# Reshaping a minibinder against a PTS EIIA type-2 domain

The target was a PTS EIIA type-2 domain-containing protein from Bacillota.

Target sequence: MIDERLIILDSSLSSKSEVLHYLAEQTKGVGYLGNVERYLMTVNEREKEFSTAIGHSVSIPHGKSQEVLQPFICFIRTLQKIPWDQIENEVDLIFLLGIPEKQKGTLHLKILAEISKKLLDESFREQLAVGNKETILKQLYQIENNVINH

Starting binder: SHFKRIGNWLMIVVKYLDGKREELFKAIDEFEKVVSSPYDLSLVEKLREAVRNDDEEKAVSTISELGKL

This is the structural model for those sequences.
Amino acid sequence: MIDERLIILDSSLSSKSEVLHYLAEQTKGVGYLGNVERYLMTVNEREKEFSTAIGHSVSIPHGKSQEVLQPFICFIRTLQKIPWDQIENEVDLIFLLGIPEKQKGTLHLKILAEISKKLLDESFREQLAVGNKETILKQLYQIENNVINH
Amino acid sequence: SHFKRIGNWLMIVVKYLDGKREELFKAIDEFEKVVSSPYDLSLVEKLREAVRNDDEEKAVSTISELGKL
């Protein structure tokens, strides 16, 4: 579920739509995602119900979809704060999570729980904000390991 | 902020996956204190019912929906 090509640092992208499309296209390029537009429709529907901006400039957009061919985690750090929702939350640390439609629901809960645990940790958020790709990749592999070995 | 919701939601997930039934009901009670929408409160009751009935499919889908994650 982890691939270094899905970690983008210091991007000049400046809108929610640009970020989500860019990440979904990268994910398709590595073979983890089918139709980008159908997947993003699911992600955007979830965002409208309840914004995934969680504070500290972090958001965790996600979707469970038939277009997701295997579970994946994307991460992007942007150079500028991006307006994320109607109450003007701004983010520059963005995850995109994909869960296959046929995936067992307990695995879905484990993935969301493990990334949320890390995001509540200030040290982890600091590493996302200033760390290099190797540091961030190592943290994401720890999340994958906890999901698999729990 | 969204952090209180996520923290309480995580406790529900942990207690559910560990099979800690009494602790799970306590975690659900704590989560209820941090939400106020009628929709969220209806999901809380749907979760309690699913747990009482040992309905895994309904419990998992309801927990997933409560997280909005």
């Amino acid at each position: 579920m982890i691939d270094e090509r899905l970690i983008i640092l210091d991007s000049s992208l400046s809108s929610k739509s640009e970020v989500l499309h860019y990440l979904a296209e990268q994910t398709k390029g590595v073979g983890y995602l089918g139709n980008v537009e159908r997947y993003l429709m699911t992600v955007n529907e979830r965002e409208k119900e309840f914004s995934t901006a969680i504070g500290h400039s972090v958001s965790i957009p996600h979707g469970k979809s038939q277009e997701v061919l295997q579970p994946f985690i994307c991460f992007i750090r942007t150079l500028q704060k991006i307006p994320w929702d109607q109450i003007e939350n701004e983010v520059d640390l963005i995850f995109l999570l994909g869960i296959p439609e046929k995936q067992k629901g307990t695995l879905h809960l484990k993935i969301l729980a493990e990334i949320s645990k890390k995001l509540l940790d200030e040290s982890f958020r600091e590493q996302l904000a200033v760390g290099n790709k190797e540091t961030i990749l190592k943290q994401l592999y720890q999340i994958e390991n906890n999901v698999i070995n729990h | 902020s969204h952090f209180k919701r996520i923290g309480n939601w995580l406790m529900i997930v942990v207690k559910y996956l560990d099979g800690k039934r009494e602790e799970l009901f306590k975690a659900i009670d704590e989560f209820e204190k941090v939400v106020s929408s009628p929709y969220d409160l209806s999901l809380v009751e749907k979760l309690r019912e699913a747990v009482r009935n040992d309905d895994e499919e309904k419990a998992v889908s309801t927990i997933s929906e409560l997280g909005k994650l």

All structures and binding effects described here were computed, and none was measured in an experiment.

## The binder's tail and the start of helix 1

The first step, K68F in the binder's C-terminal tail, had an essentially neutral predicted effect. The lysine had rested against target F50. The phenylalanine lay against target I60 and L112 instead, with a backbone hydrogen bond to R46. One set of contacts seems to have been traded for another of similar worth, and the starting design remained the baseline.

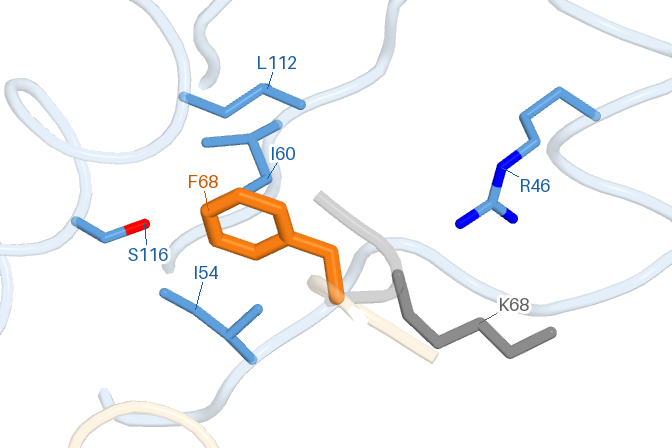
K68F near target R46, I60 and L112, with the old binder laid onto the new pose; the old side chain is gray, the new one orange and target residues blue. In every panel, a dashed line is a polar contact in that particular model; only those that persist from model to model count as bonds in the text.

R5L, early in helix 1, was expected to hurt. The arginine had lain against target F50, and with leucine there the binder could not be placed reliably. Arginine offers an aromatic ring both a long aliphatic stem and a flat, charged tip, which a short, branched side chain may have been unable to replace. R5 stayed.

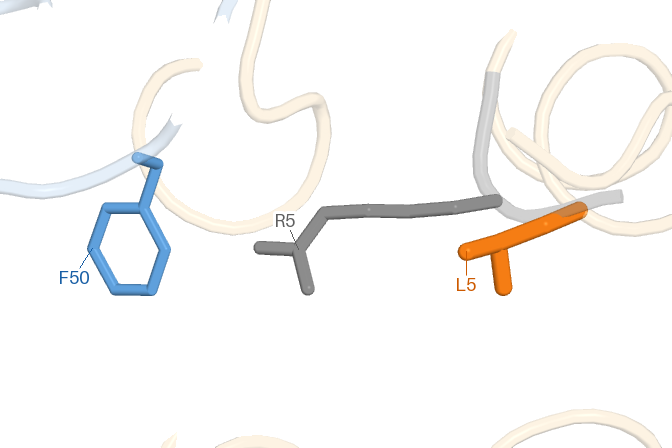
R5L beside target F50.

At the binder's last residue, the predicted effect of L69F was negative. The leucine had touched target I60 and L112 while its backbone hydrogen-bonded to H62. The variant had no dependable binding arrangement and was dropped. Perhaps a rigid ring was too bulky for the spot that leucine occupied.

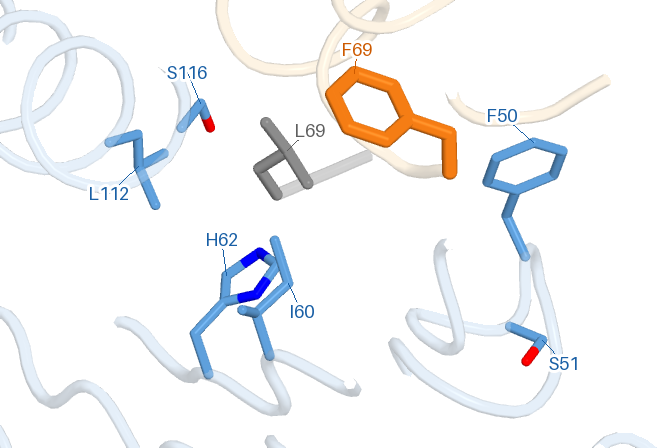
L69F laid onto the earlier design's pose, near target I60, H62 and L112.

Pairing I6L in helix 1 with K68Y in the tail was expected to make little difference. Binder residue 6 moved from target I54 and L120 to S116, while the tyrosine kept the F50 contact and added R46. Binder H2 gained a hydrogen bond to the backbone of target A53 and binder V13 reached A113, but binder V60 lost target G105 and L69 lost I60. Gains and losses may have cancelled, and neither change was kept.

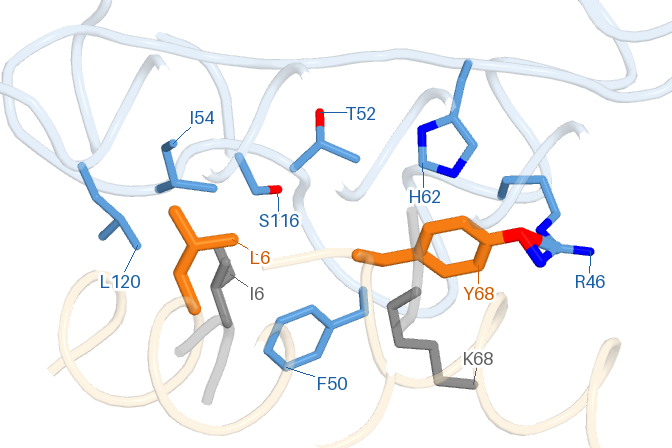
K68Y and I6L among target R46, F50, I54, S116 and L120.

## The middle of helix 1

W9L came next, with a negative predicted effect. The tryptophan had covered L112 on the target helix that includes residues 108 to 120, and without it the binder's position became uncertain. Leucine is hydrophobic too, so the missing ingredient was plausibly the breadth and reach of the indole ring. The baseline kept W9.

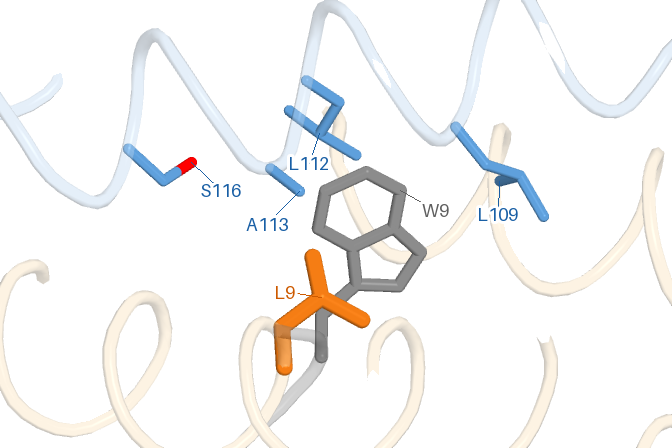
W9L facing target L109, L112, A113 and S116.

V14I, farther along helix 1, was expected to help greatly. Valine had only grazed target K117, whereas isoleucine, one carbon larger, settled against A113, S116 and K117. Small alanine and serine side chains beside a lysine stem can leave a shallow hollow, which the isoleucine probably filled.

The whole binder also moved. Its I6, W9 and L10 picked up target F50, L109 and I60, respectively, while its F3 left H56 and L120 and its L10 left A113. Some of the benefit may therefore have come from reseating the helix. This variant became the baseline.

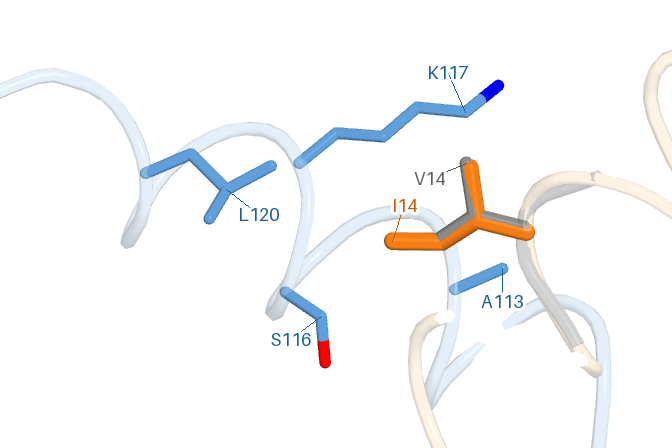
V14I with target A113, S116, K117 and L120, the old binder laid onto the new pose.

The predicted effect of L10W, one helical turn back, was strongly negative. The leucine sat centrally in the interface, against target I60 and S116. With tryptophan, no convincing complex emerged, suggesting that so large a ring could not fit between the two proteins. L10 was retained.

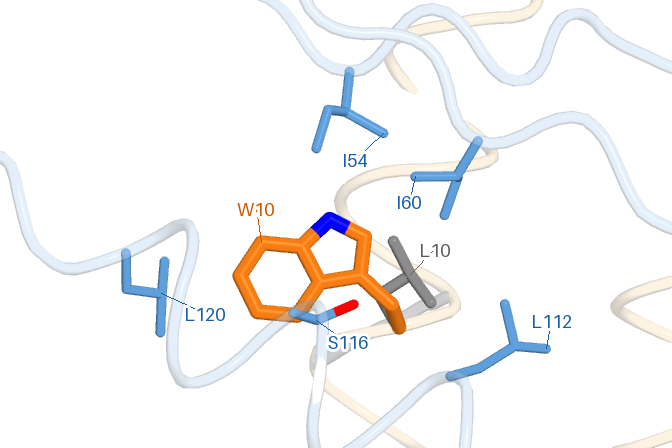
L10W laid onto the earlier design's pose, among target I54, I60, L112, S116 and L120.

Next door, M11Y was expected to hurt badly. Neither side chain made a consistent contact with the target, yet the binder changed position. Its H2 met target I54 and its F3 returned to H56 and L120, while its R5 and I6 lost F50 and its W9 lost L109. This partly undid the rearrangement seen with V14I. The effect was presumably indirect, though the contacts did not reveal its cause, and the change was discarded.

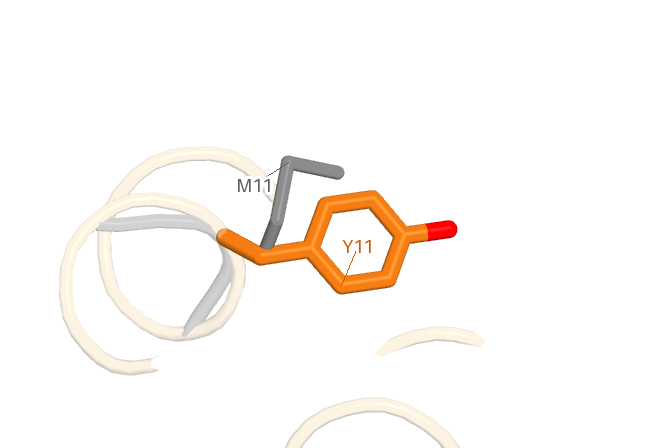
M11Y with the old binder laid onto the new pose and no target residue near enough to be drawn.

## The edges of the interface

Two tail changes, K68E and L69V, together had a large negative predicted effect. In this baseline, binder K68 lay against target E49 and F50, and L69 against H108. The variant could not be positioned with any certainty and was set aside. Glutamate would have put a negative charge beside target E49, and valine would have had less reach than leucine, but the step did not separate these possibilities.

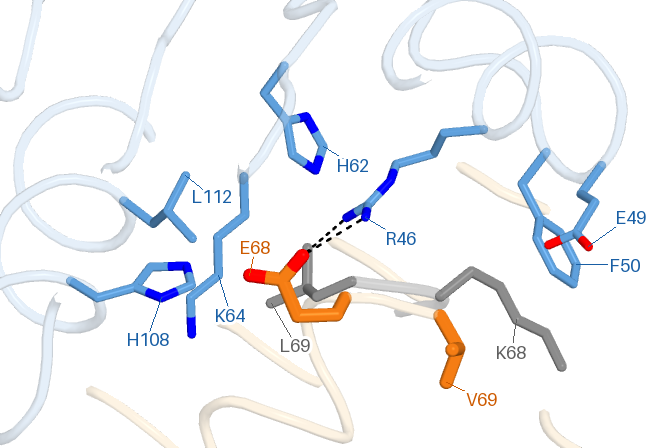
K68E and L69V near target R46, E49, F50, K64 and H108.

R5L and D18S, at opposite ends of helix 1, were expected to hurt severely. Binder R5 had leaned on target F50, and D18 had formed a salt bridge with target K117. With both replaced, no trustworthy binding mode remained, so the baseline stood. R5L had already been unfavorable alone, and losing the charge pair may have compounded that, although the earlier comparison used a different baseline.

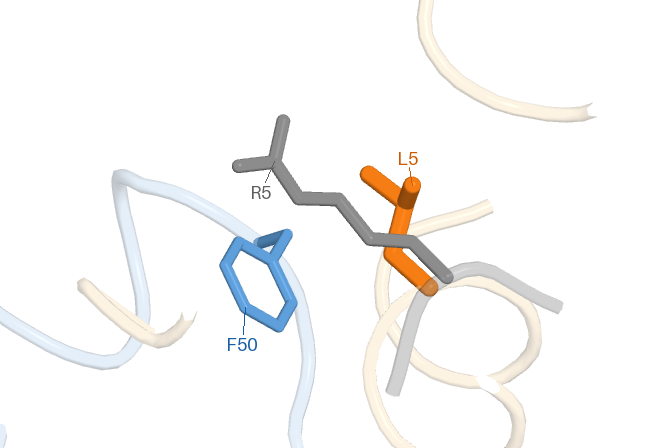
R5L beside target F50, with the variant laid onto the earlier design's pose.

For F3T and V13I, both in helix 1, the predicted effect was positive. The phenylalanine had no lasting partner in the baseline, while the smaller, polar threonine hydrogen-bonded to N89 in a target loop. Isoleucine at position 13 kept valine's contacts with target L109 and A113 and added L112.

Around them, binder L10, L17 and V60 gained target L112, T106 and L109, respectively. Binder W9 lost L109, I14 lost S116, and D18 lost its salt bridge to K117. The new hydrogen bond, the fuller hydrophobic fit or both could have outweighed those losses. Both changes were carried forward.

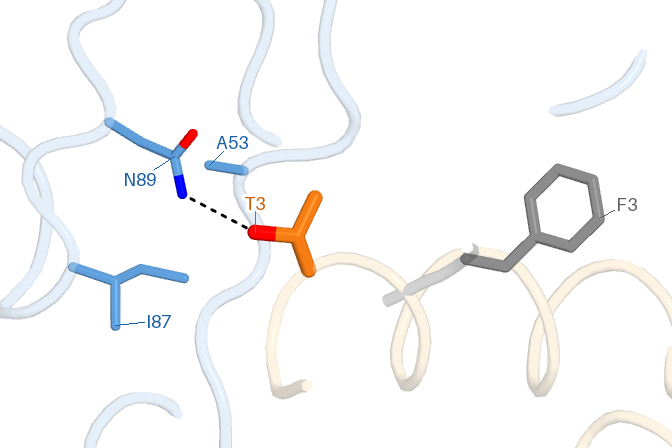
F3T near target A53, I87 and N89, with the old binder laid onto the new pose.

The charge reversal R5E was expected to hurt. Glutamate did not maintain arginine's contact with target F50, and binder L69 came away from target K64 and I99. Since leucine had also fared poorly here, negative charge alone seemed an incomplete explanation. More likely, arginine's length and cationic tip suited the ring better than either replacement, and R5 again stayed.

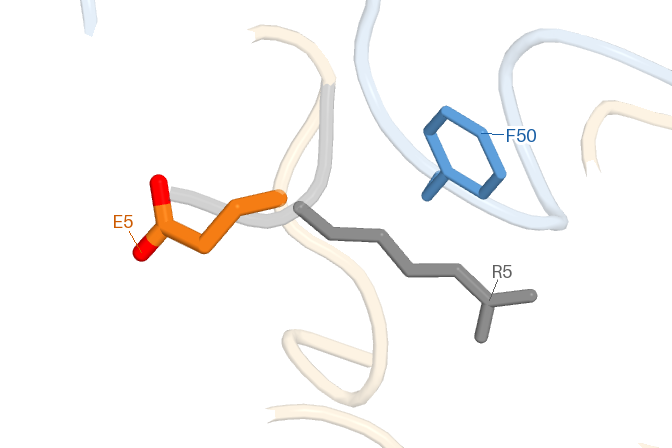
R5E beside target F50.

## The far end of helix 1 and helix 4

I14L only moved a branch point, and its predicted effect was strongly negative. Isoleucine had been seated against target A113 and K117, while the leucine variant had no well-defined placement and was not kept. Taken with the earlier valine, this suggested that position 14 needed both isoleucine's size and its branching close to the backbone.

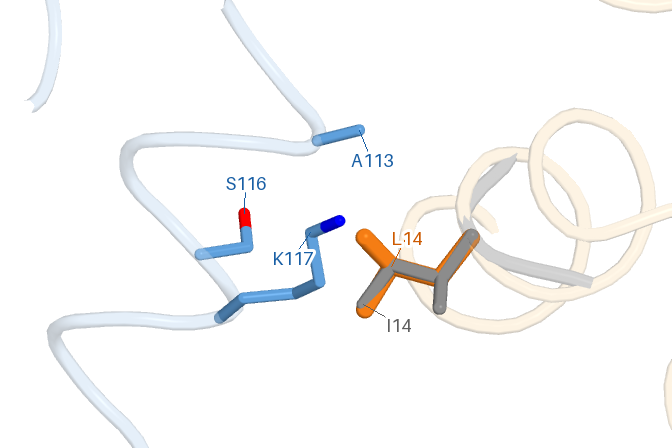
I14L laid onto the earlier design's pose, facing target A113, S116 and K117.

One turn farther on, L17V was expected to help. Leucine had touched target T106, L109 and K110. Valine gave up T106, held the other two, and added A113 and H150. Binder I14 regained target S116 and Y16 reached L109, as though the shorter side chain let the helices lie closer. Binder D18 also came near target E114, a potentially repulsive pairing that was apparently tolerated. V17 joined the baseline.

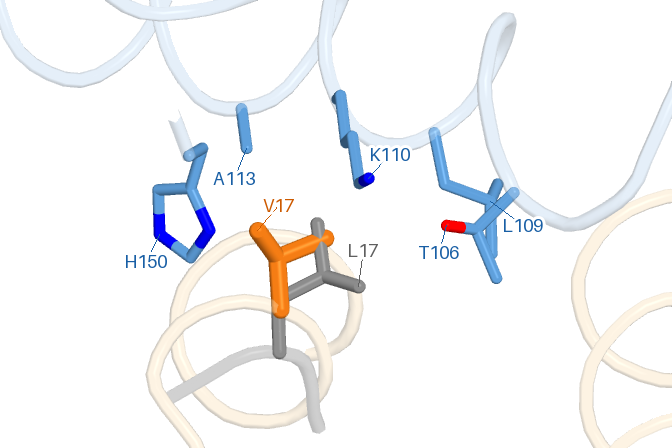
L17V among target T106, L109, K110, A113 and H150.

In helix 4, L66F had a negative predicted effect. Leucine had merely brushed target F50, and the larger phenylalanine found no regular partner. Binder T3 lost its hydrogen bond to target N89, and D18 no longer rested against K117. Losses at both ends of helix 1 hinted that the ring disturbed how the binder sat. The change was dropped.

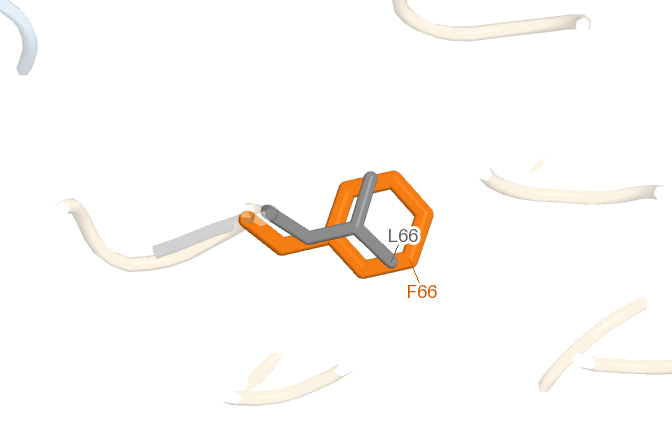
L66F, with no target residue close enough to be drawn.

Combining I6L in helix 1 with E56A in helix 4 was expected to hurt. Leucine touched the same target residues as isoleucine, F50, T52 and I54, but alanine lost glutamate's contact with T106. Binder V17 gained a backbone hydrogen bond to target H150, while the T3 bond to N89 disappeared, as did the packing of L10 against S116 and D18 against K117. Neither change was ever tested alone, so the cost could not be assigned, and neither was adopted.

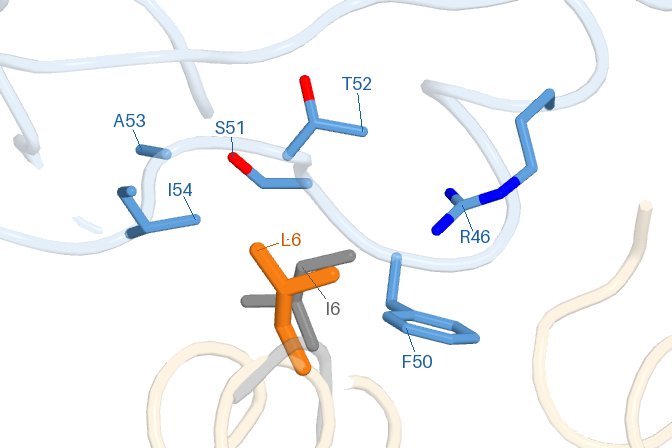
I6L near target F50, S51, T52, A53 and I54.

With V17M in helix 1 and L69Q in the tail, the predicted effect was negative. Methionine kept target L109, K110 and A113 but exchanged H150 for T106, partly resembling the earlier leucine. Binder L69 had nestled among target K64, I99 and H108, whereas glutamine only skimmed E49 and F50. Binder Y16 also lost target L109, and K68 lost E49. A longer residue at 17, a polar one at 69 or both may have been responsible, and the baseline was unchanged.

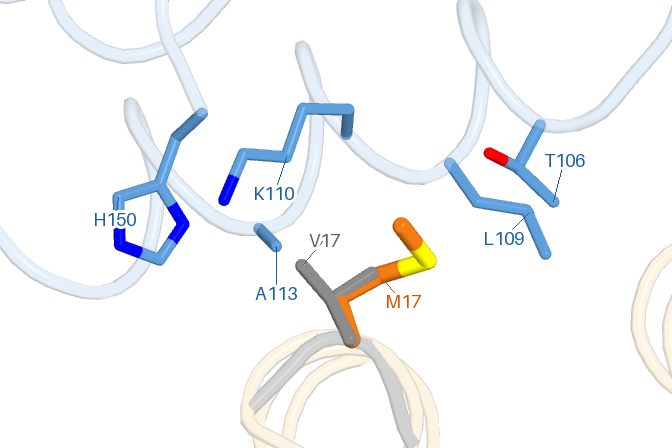
V17M among target T106, L109, K110, A113 and H150.

## The interface as a whole

The best design carried F3T, V13I, V14I and L17V. It was predicted to be far better than the start, and its interface was modelled with confidence.

Final binder: SHTKRIGNWLMIIIKYVDGKREELFKAIDEFEKVVSSPYDLSLVEKLREAVRNDDEEKAVSTISELGKL

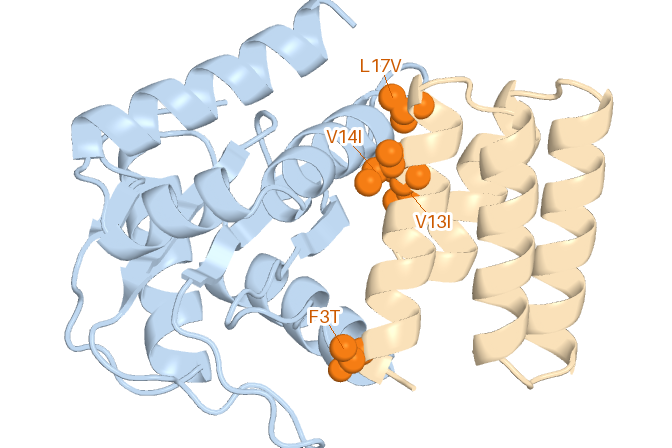
The final complex, with the target pale blue, the binder pale orange and side chains that differ from the start as orange spheres.

The predictions favored a closely fitted hydrophobic face on binder helix 1, laid along the target helix from L109 to K117. The clearest preference was for isoleucine at 14, against target A113, S116 and K117. Around it they favored compact valine at 17, broad tryptophan at 9 over target L112, and leucine at 10 against I60 and S116. Isoleucine at 13 and a hydrogen-bonding threonine at 3 were supported as a pair.

At the edges, the favored design surrounded target F50 with binder H2, R5, I6 and K68, and arginine was preferred at 5. Binder D18 once again formed a salt bridge with target K117, and L69 lay against target K64, I99 and H108. Helix 4 added V60 and I63 against target L109 and a hydrogen bond from S64 to H108, though these three were never varied.

The predictions disfavored aromatic replacements at binder positions 10, 11, 66 and 69, leucine at 5, 9 or 14, and glutamate at 5. Paired changes also cautioned against an acidic residue at 68, a shorter or polar one at 69, and removing the acids at 18 or 56. Overall, they favored small adjustments of aliphatic length and branching over large additions of hydrophobic bulk.